A tyrosine stands out on the mostly helical site of this target, a DUF3077 domain-containing protein. Beside it runs a strip of isoleucines and a leucine, with charged residues at either end.

The target sequence is: MKKNDIIMGDKISVHNSAIGAMGRGAVNYGPVSTSKEKYDYPIILEELQKLKNALYTAPQNDEQIIALSAVIHAEDAARNEDGPAMTTHLKKLGTWVFNLARDIGVNVVASIITQ

The starting design, a 63-residue minibinder, is: QFEEVDYAGLSERERRRLRRRLLRELDELVEAYKRSRGNPAERREIKREGRRLFRMLIELDAN

Co-folded model of the target and the binder:
């Protein structure tokens, strides 16, 4: 009774749509990239708002227009949870903005600028 | 001079439309800034317009 039923003995079946049954043995090949990730978008949005205000009150700098544009576009990307677009915009920011971000304590954004 | 924009009186849809327009104007100023390299008078004008846009964006986001 058992040729057909052998499958039952080994329950790690493909039915583990289940609910959390994963610990048992179906680990795996891990999808290529589920292990990284995510940005904490609410915190980043809070930090980007602080950086915008600091850019407005900082001494006039020829690059302020470019920096403000990049920060606002990164803010919009973060609202859409678009990490690649957000980081693309933030990496346009140079050392001056990075130092400003560290000075006002927006450390998640500062770490993204230097990735 | 700016004529007053009553930020507190704008509806949510009006706020979003204004913000999109201000961002478009800011992007145009960034391109004008890149083109004005070596022209200090033009850059001074662009900076003045940039301060106006910054103020409007900050006021819009604060209300």
């Amino acid at each position: 009774m058992k040729k057909n039923d052998i499958i039952m003995g080994d329950k790690i079946s493909v039915h583990n749509s289940a609910i959390g049954a994963m610990g048992r043995g179906a680990v795996n090949y891990g999808p290529v990239s589920t292990s990284k990730e995510k940005y904490d978008y609410p915190i980043i949005l809070e930090e980007l708002q602080k950086l915008k205000n600091a850019l407005y009150t900082a001494p006039q700098n020829d690059e302020q227009i470019i920096a403000l544009s990049a920060v606002i576009h990164a803010e919009d990307a973060a609202r859409n949870e678009d990490g690649p677009a957000m980081t693309t915009h933030l990496k346009k920011l140079g050392t001056w903005v990075f130092n400003l971000a560290r000075d006002i304590g927006v450390n998640v954004v500062a770490s993204i600028i230097t990735q | 001079q700016f004529e007053e924009v009553d930020y507190a009186g704008l509806s949510e849809r009006e706020r979003r439309r204004l913000r999109r327009r201000l961002l478009r104007e800011l992007d145009e100023l960034v391109e004008a800034y890149k083109r004005s390299r070596g022209n200090p008078a033009e850059r001074r004008e662009i900076k003045r317009e940039g301060r106006r846009l910054f103020r409007m964006l900050i006021e819009l986001d604060a209300n």

All structures and outcomes here are predictions from a model, and none has been checked by experiment.

That tyrosine is the target's Y56, and the strip comprises I65, I66, L68 and I72. The binder's first helix lays L23, L26, V30 and Y33 along the strip, while its second helix covers the tyrosine with F54, R55 and I58. Binder R19, K47 and D61 form salt bridges with target D76, D62 and K52, respectively. Each round makes its changes to the best design so far and is compared with it.

What happens when V30F and Y33H are made together in the first helix? The variant is predicted to bind more weakly, so the starting design stays. Binder V30 touches target I65 and I66, whereas phenylalanine meets only I66. Histidine at 33 rests against target D62 and I65, but lacks the tyrosine's contact with I66 and its hydrogen bond to the D62 backbone. Either change could be responsible.

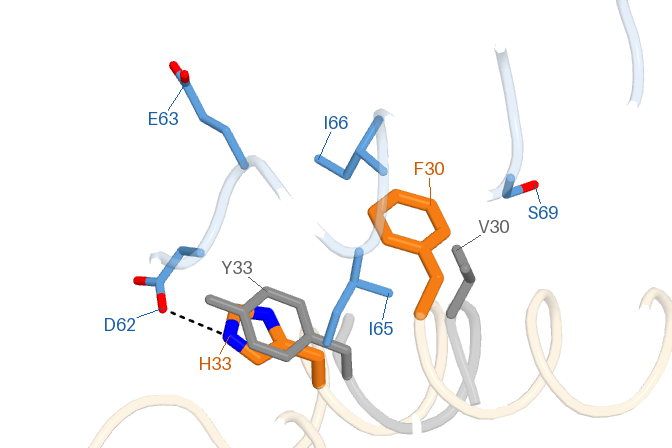
Y33H and V30F are shown near target D62, I65 and I66, with old side chains gray, new ones orange and target residues blue. Dashes in these pictures mark polar contacts in a single prediction; the text follows the consensus of the predictions, so the two can differ.

How does the binder fare with V5I in a loop and L57Y in the second helix? This pair is predicted to boost binding, and both changes are carried forward. Position 5 has no lasting contact with the target either way. Binder L57 only grazes target I72, while the larger tyrosine packs against it, so better coverage of the hydrophobic strip is the likelier explanation.

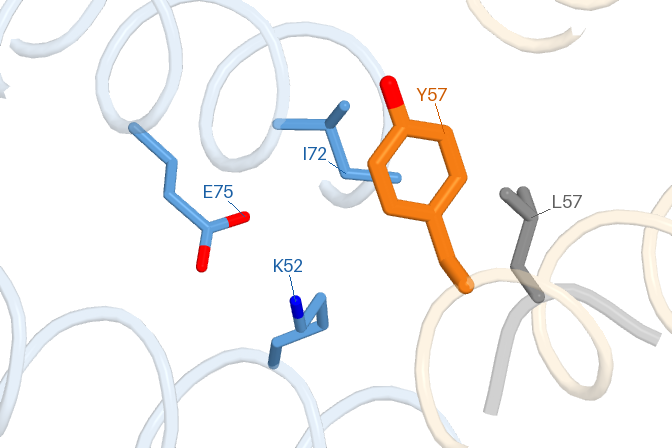
L57Y is shown with target K52, I72 and E75.

What follows from D27N in the first helix and R51I in the second? Much weaker binding is predicted, and neither is kept. Asparagine preserves the hydrogen bond to target H73, and isoleucine, like arginine, merely brushes target Y56 and Q60. Binder L29 and V30 lose their packing against the strip, but contacts at the changed positions do not explain so large a drop.

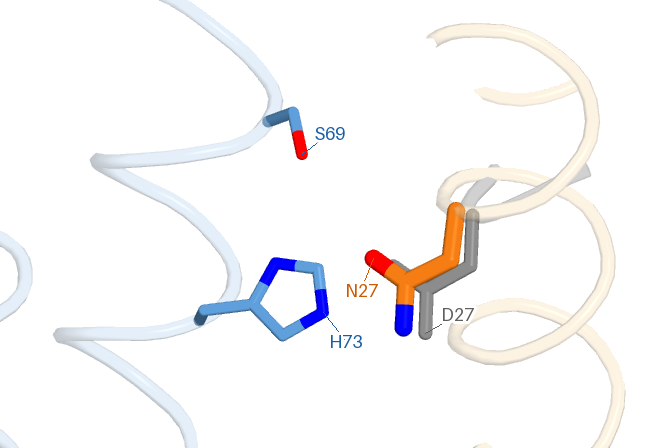
D27N appears beside target S69 and H73.

What if Y33N is combined with D61Y, near the end of the second helix? The combination is predicted to diminish binding greatly and is dropped. Beforehand, binder Y33 lies against target D62, I65 and I66, and binder D61 forms salt bridges with target K52 and R79. The variant cannot be placed reliably on the target, perhaps because both ends of the interface are disturbed at once.

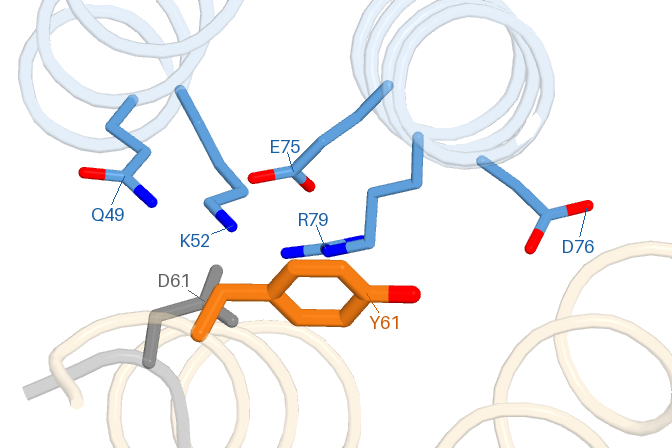
D61Y, overlaid on the earlier design's pose, is shown with target Q49, K52, E75 and R79.

How do I46L and F54W, both in the second helix, affect the design? It is predicted to bind more weakly, so both are set aside. Position 46 hardly reaches target I65 in either form. Binder F54 contacts target Y56, I65, L68 and I72; tryptophan keeps Y56 and L68 but trades the isoleucines for K52. The bigger ring may fit the strip less well.

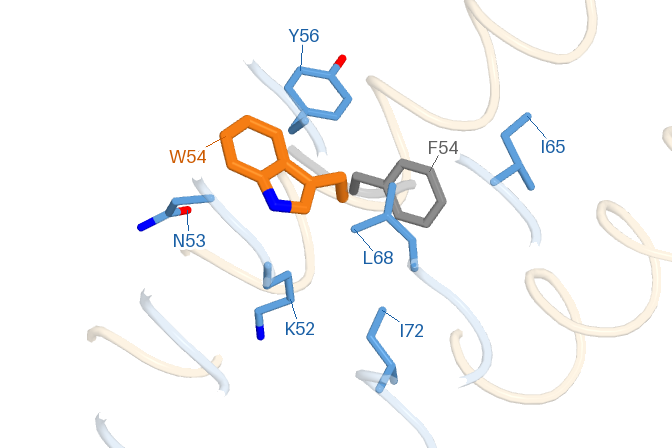
F54W is drawn among target K52, Y56, I65, L68 and I72.

What is the effect of L23Y together with R43K? Predicted binding falls sharply, and the pair is discarded. Position 43, in the second helix, makes no steady target contact before or after. Tyrosine at 23 retains leucine's contacts with target H73 and D76, adds I72 and hydrogen-bonds to H73. Meanwhile binder R19 leaves target R79 and binder F54 leaves target I72, suggesting that the ring gains contacts at its neighbors' expense.

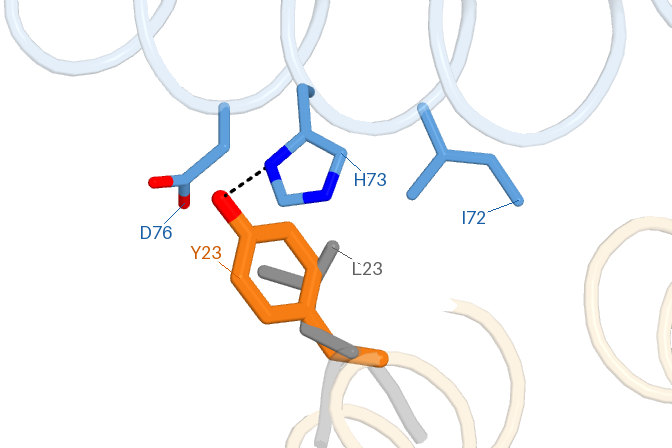
L23Y is shown with target I72, H73 and D76.

What does D61P do on its own? It is predicted to diminish binding greatly, so aspartate stays. The salt bridges to target K52 and R79 disappear, and proline makes no steady contact in their place. Losing a negative charge between these positive side chains is a plausible cause, though proline can also distort a helix.

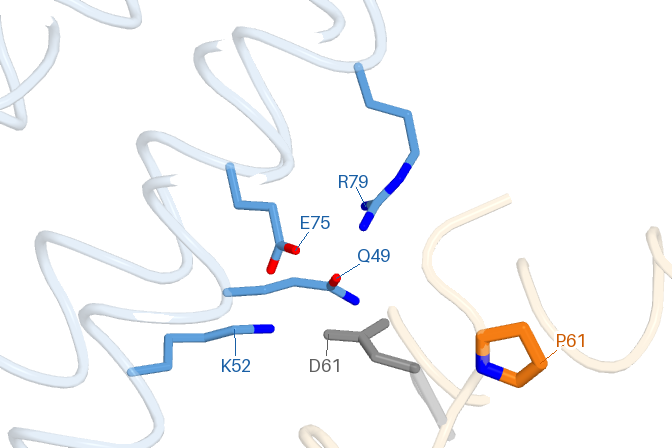
D61P appears with target Q49, K52, E75 and R79.

How does L23Y behave when paired with I58W? This variant is predicted to bind far more weakly and is not kept. Binder Y23 again adds target I72, now hydrogen-bonding to D76, and binder R19 again parts from target R79. Tryptophan at 58 keeps isoleucine's contact with target Y56 and adds N53. Tyrosine at 23 is the shared suspect, although it is never tried alone.

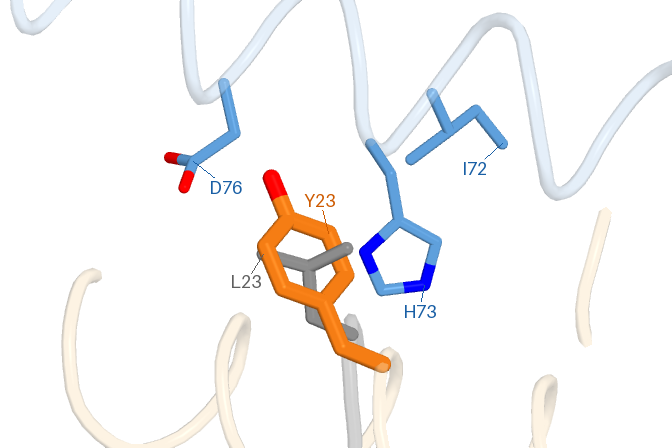
L23Y is drawn beside target I72, H73 and D76.

What comes of R51F with D61I? Together they are predicted to diminish binding, and neither carries forward. Phenylalanine packs against target Y56, which arginine only skims. Isoleucine at 61 touches target R79 but cannot form aspartate's salt bridges with it or with K52. The new packing apparently fails to make up for the lost charge pairing.

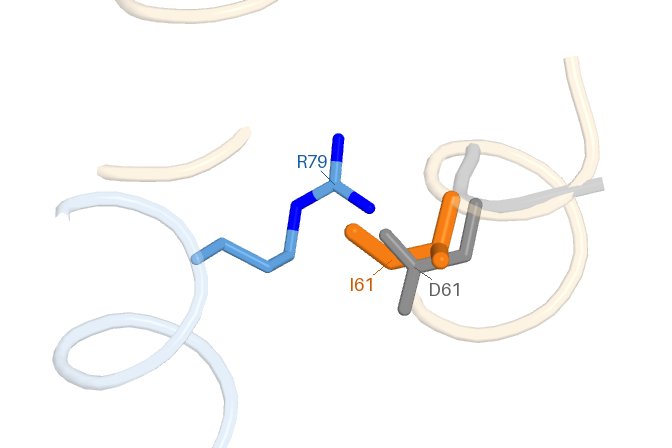
D61I is shown with target R79, with the old binder overlaid on the new pose.

Where do R19Y and K47E take the design? It is predicted to bind more weakly, and both are dropped. Tyrosine removes the close approach of like charges between binder R19 and target R79, but also their packing. Glutamate at 47 gives up lysine's salt bridge with target D62 and only grazes target N61, plausibly because the two acids repel each other.

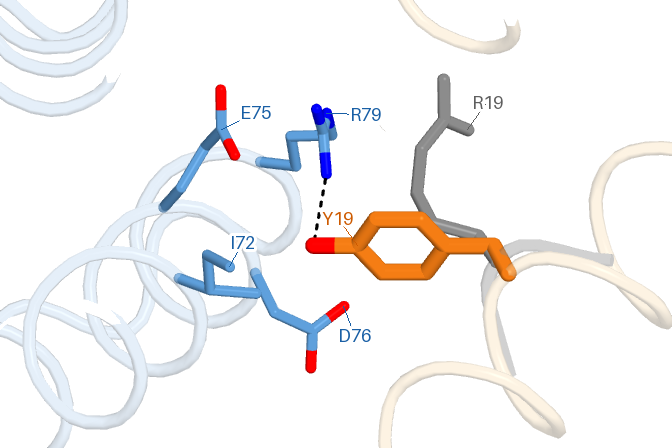
R19Y appears near target I72, E75, D76 and R79.

What happens with L26Q and Y33L, both in the first helix? The variant is predicted to bind more tightly and becomes the best design so far. Glutamine keeps leucine's contacts with target S69 and I72 and adds a hydrogen bond to the I65 backbone. Leucine at 33 still touches target D62 and I65, without the tyrosine's hydrogen bond, and binder K47 gains contacts with target Q60 and I65. The helices may settle more snugly, but neither change can be credited alone.

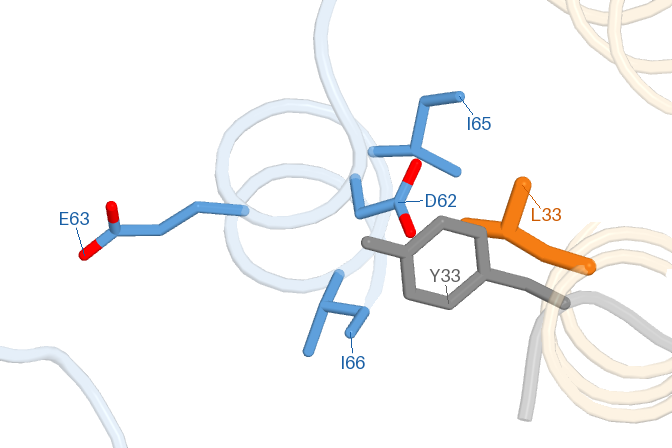
Y33L is shown with target D62, E63, I65 and I66.

How does the design respond to R43Q and D61R? They are predicted to diminish binding severely and are discarded. In the best design so far, binder R43 pairs with target D62, and binder D61 with target K52 and R79. No dependable pose emerges for the variant. Neutralizing one charge and reversing the other probably removes attraction and adds repulsion.

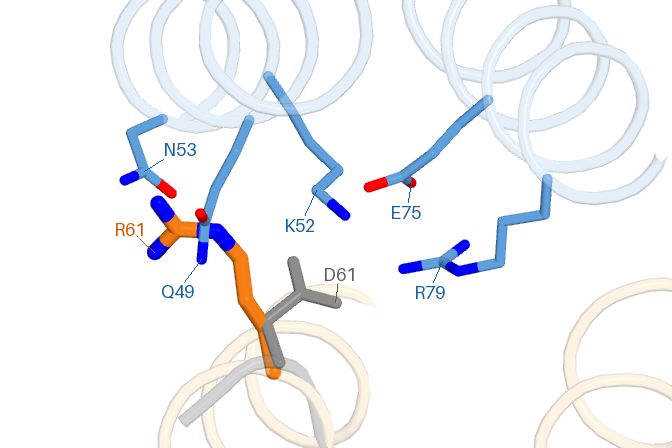
D61R, overlaid on the earlier design's pose, is drawn with target Q49, K52, E75 and R79.

What results from L23E alongside L33I? The design is predicted to bind much more weakly, so both leucines stay. Isoleucine at 33 preserves the contacts with target D62 and I65. Glutamate at 23 still touches target I72, but loses the packing against H73 and D76 and brings its negative charge close to D76. That repulsion seems the likelier cause.

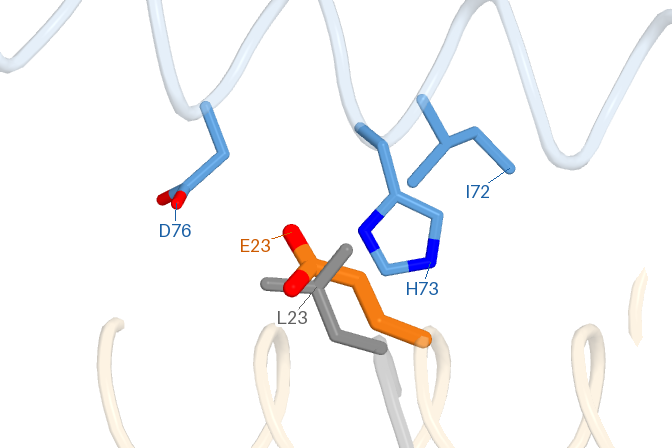
L23E appears with target I72, H73 and D76.

What do K47N and F54Y do together? Predicted binding is essentially unchanged, and the best design so far stands. Tyrosine rests against target Y56 as phenylalanine does. Asparagine loses lysine's salt bridge with target D62 and most of its contact with Q60 and I65. Either those contacts are dispensable here or the two changes offset each other.

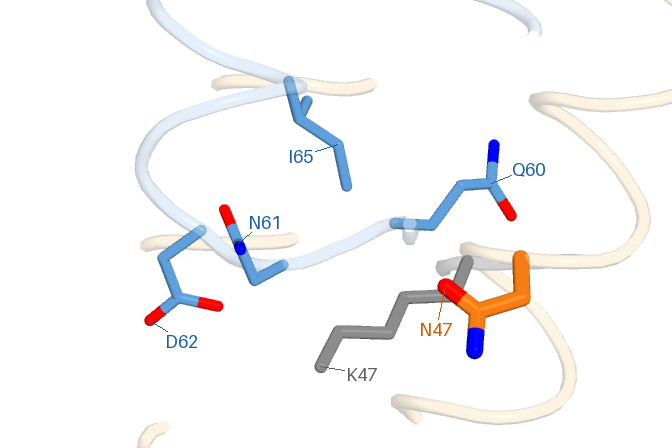
K47N is shown with target Q60, N61, D62 and I65.

How does R51M fare by itself? It is predicted to diminish binding, and arginine stays. Methionine nestles against target Y56, Q64, I65 and L68, but arginine's hydrogen bond to target Q60 goes, as does the backbone hydrogen bond between binder K47 and that residue. These polar links to the target's loop may be worth more than the added packing.

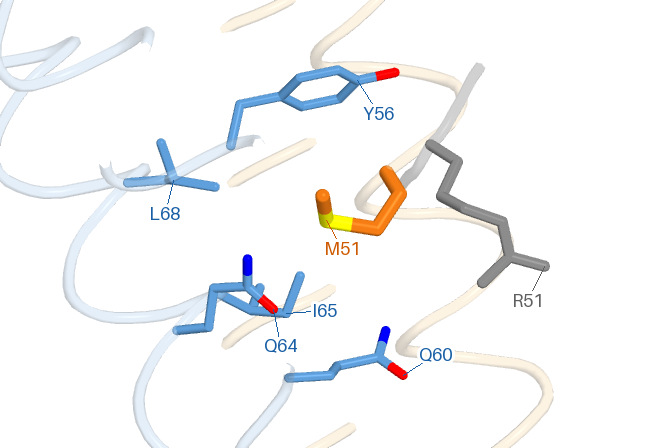
R51M is drawn among target Y56, Q60, Q64, I65 and L68.

What about L33E alone? This variant is predicted to bind more weakly and is set aside. Leucine packs against target D62 and I65, which glutamate scarcely touches, and binder K47 loses its hold on target Q60 and I65. A carboxylate seems poorly suited to a spot between an acid and a hydrophobic side chain.

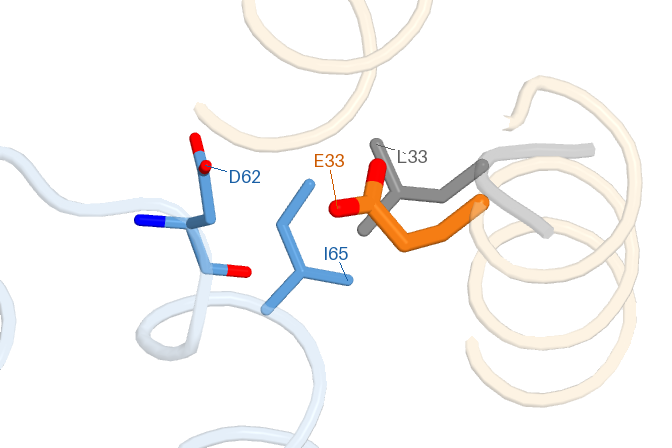
L33E appears beside target D62 and I65.

What happens when the first helix takes R19A and D27L? Far weaker binding is predicted, and neither is retained. Beforehand, binder R19 lies against target R79, and binder D27 hydrogen-bonds to target H73. The variant's placement is too uncertain to assign contacts, but alanine lacks arginine's reach and a leucine side chain cannot hydrogen-bond, so both interactions are probably lost.

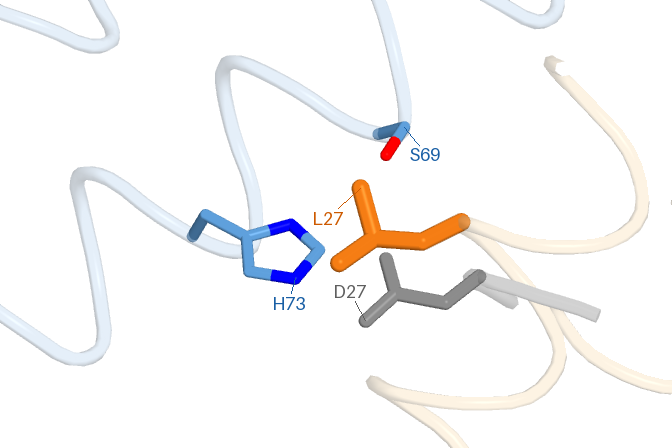
D27L is shown with target S69 and H73.

What is the outcome of L33Y with D61V? The pair is predicted to diminish binding greatly and is dropped. Tyrosine at 33 regains its hydrogen bond to the backbone of target D62, while valine barely reaches target K52 and R79, aspartate's salt-bridge partners. The binder shifts, and its R43 separates from target D62. Earlier rounds point to the loss of binder D61 as the likelier cause.

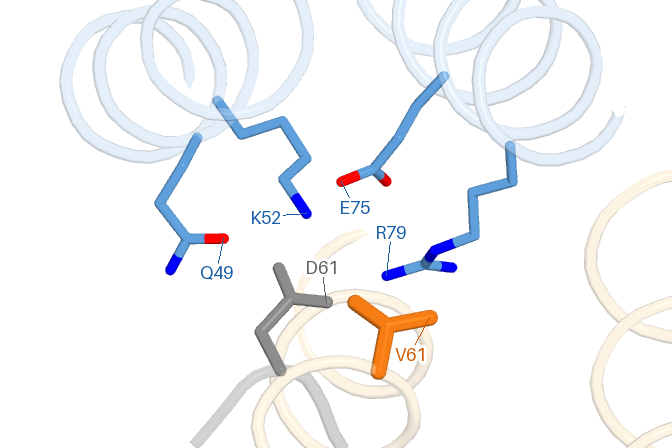
D61V is drawn with target Q49, K52, E75 and R79.

What does F54M do on its own? The design is predicted to bind far more tightly, and the change is kept. At this stage binder F54 packs only against target Y56, whereas methionine reaches L68 as well. Binder D61 gains a hydrogen bond to target Y56 and loses its salt bridge with R79. Since tryptophan also touched target L68 earlier, the benefit may lie in how a slim, flexible chain fits, beyond that contact alone.

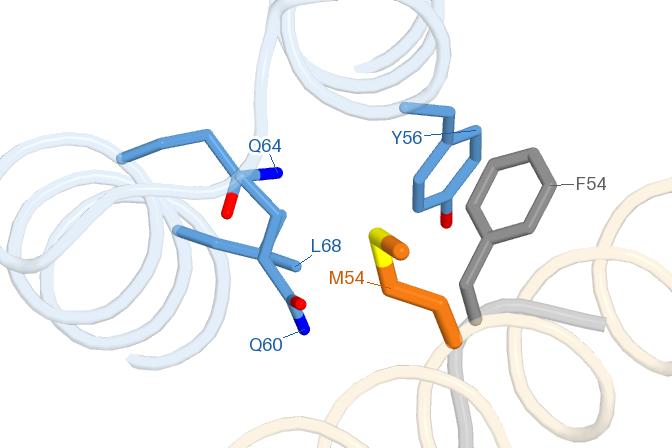
F54M appears with target Y56, Q60, Q64 and L68.

The best design overall carries V5I, L26Q, Y33L, F54M and L57Y. It is predicted to bind far more tightly than the start, with a confidently modelled interface.

Its sequence is: QFEEIDYAGLSERERRRLRRRLLREQDELVEALKRSRGNPAERREIKREGRRLMRMYIELDAN

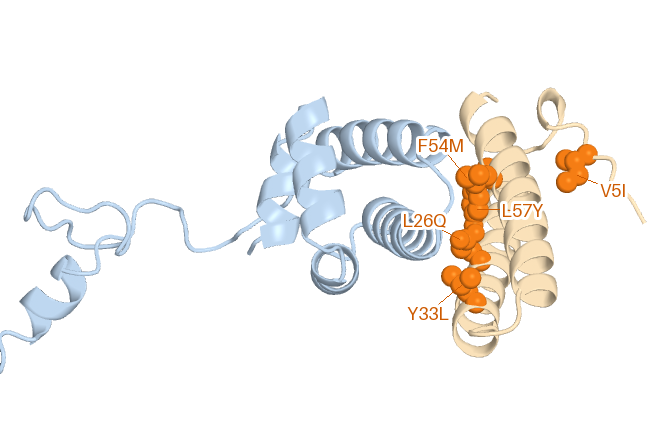
The whole final complex is shown with the target pale blue, the binder pale orange and side chains that differ from the start as orange spheres.

Against this target, the predictions favor a binder that covers the tyrosine and the hydrophobic strip without crowding them. In the second helix, that means flexible methionine at 54 against target Y56 and L68, the only gain traced to a single change, with tyrosine at 57 and isoleucine at 58 nearby. In the first helix, it means modest aliphatic side chains at 23, 30 and 33, plus glutamine at 26 to reach the backbone of target I65, though most of this evidence comes from paired changes.

Around that core, the predictions favor matched polar partners. Aspartate at binder position 61, facing target K52, has the most consistent support, since every variant replacing it is predicted to bind more weakly. Arginine at 51 is favored for target Q60 and, less certainly, aspartate at 27 for target H73 and a positive side chain at 43 or 47 for target D62. The predictions argue against acids at binder positions 23 and 33, and more tentatively against bulkier rings at 23, 30 and 58 or tryptophan at 54. They also discourage trading the polar contacts at 51 and 61 for extra hydrophobic packing.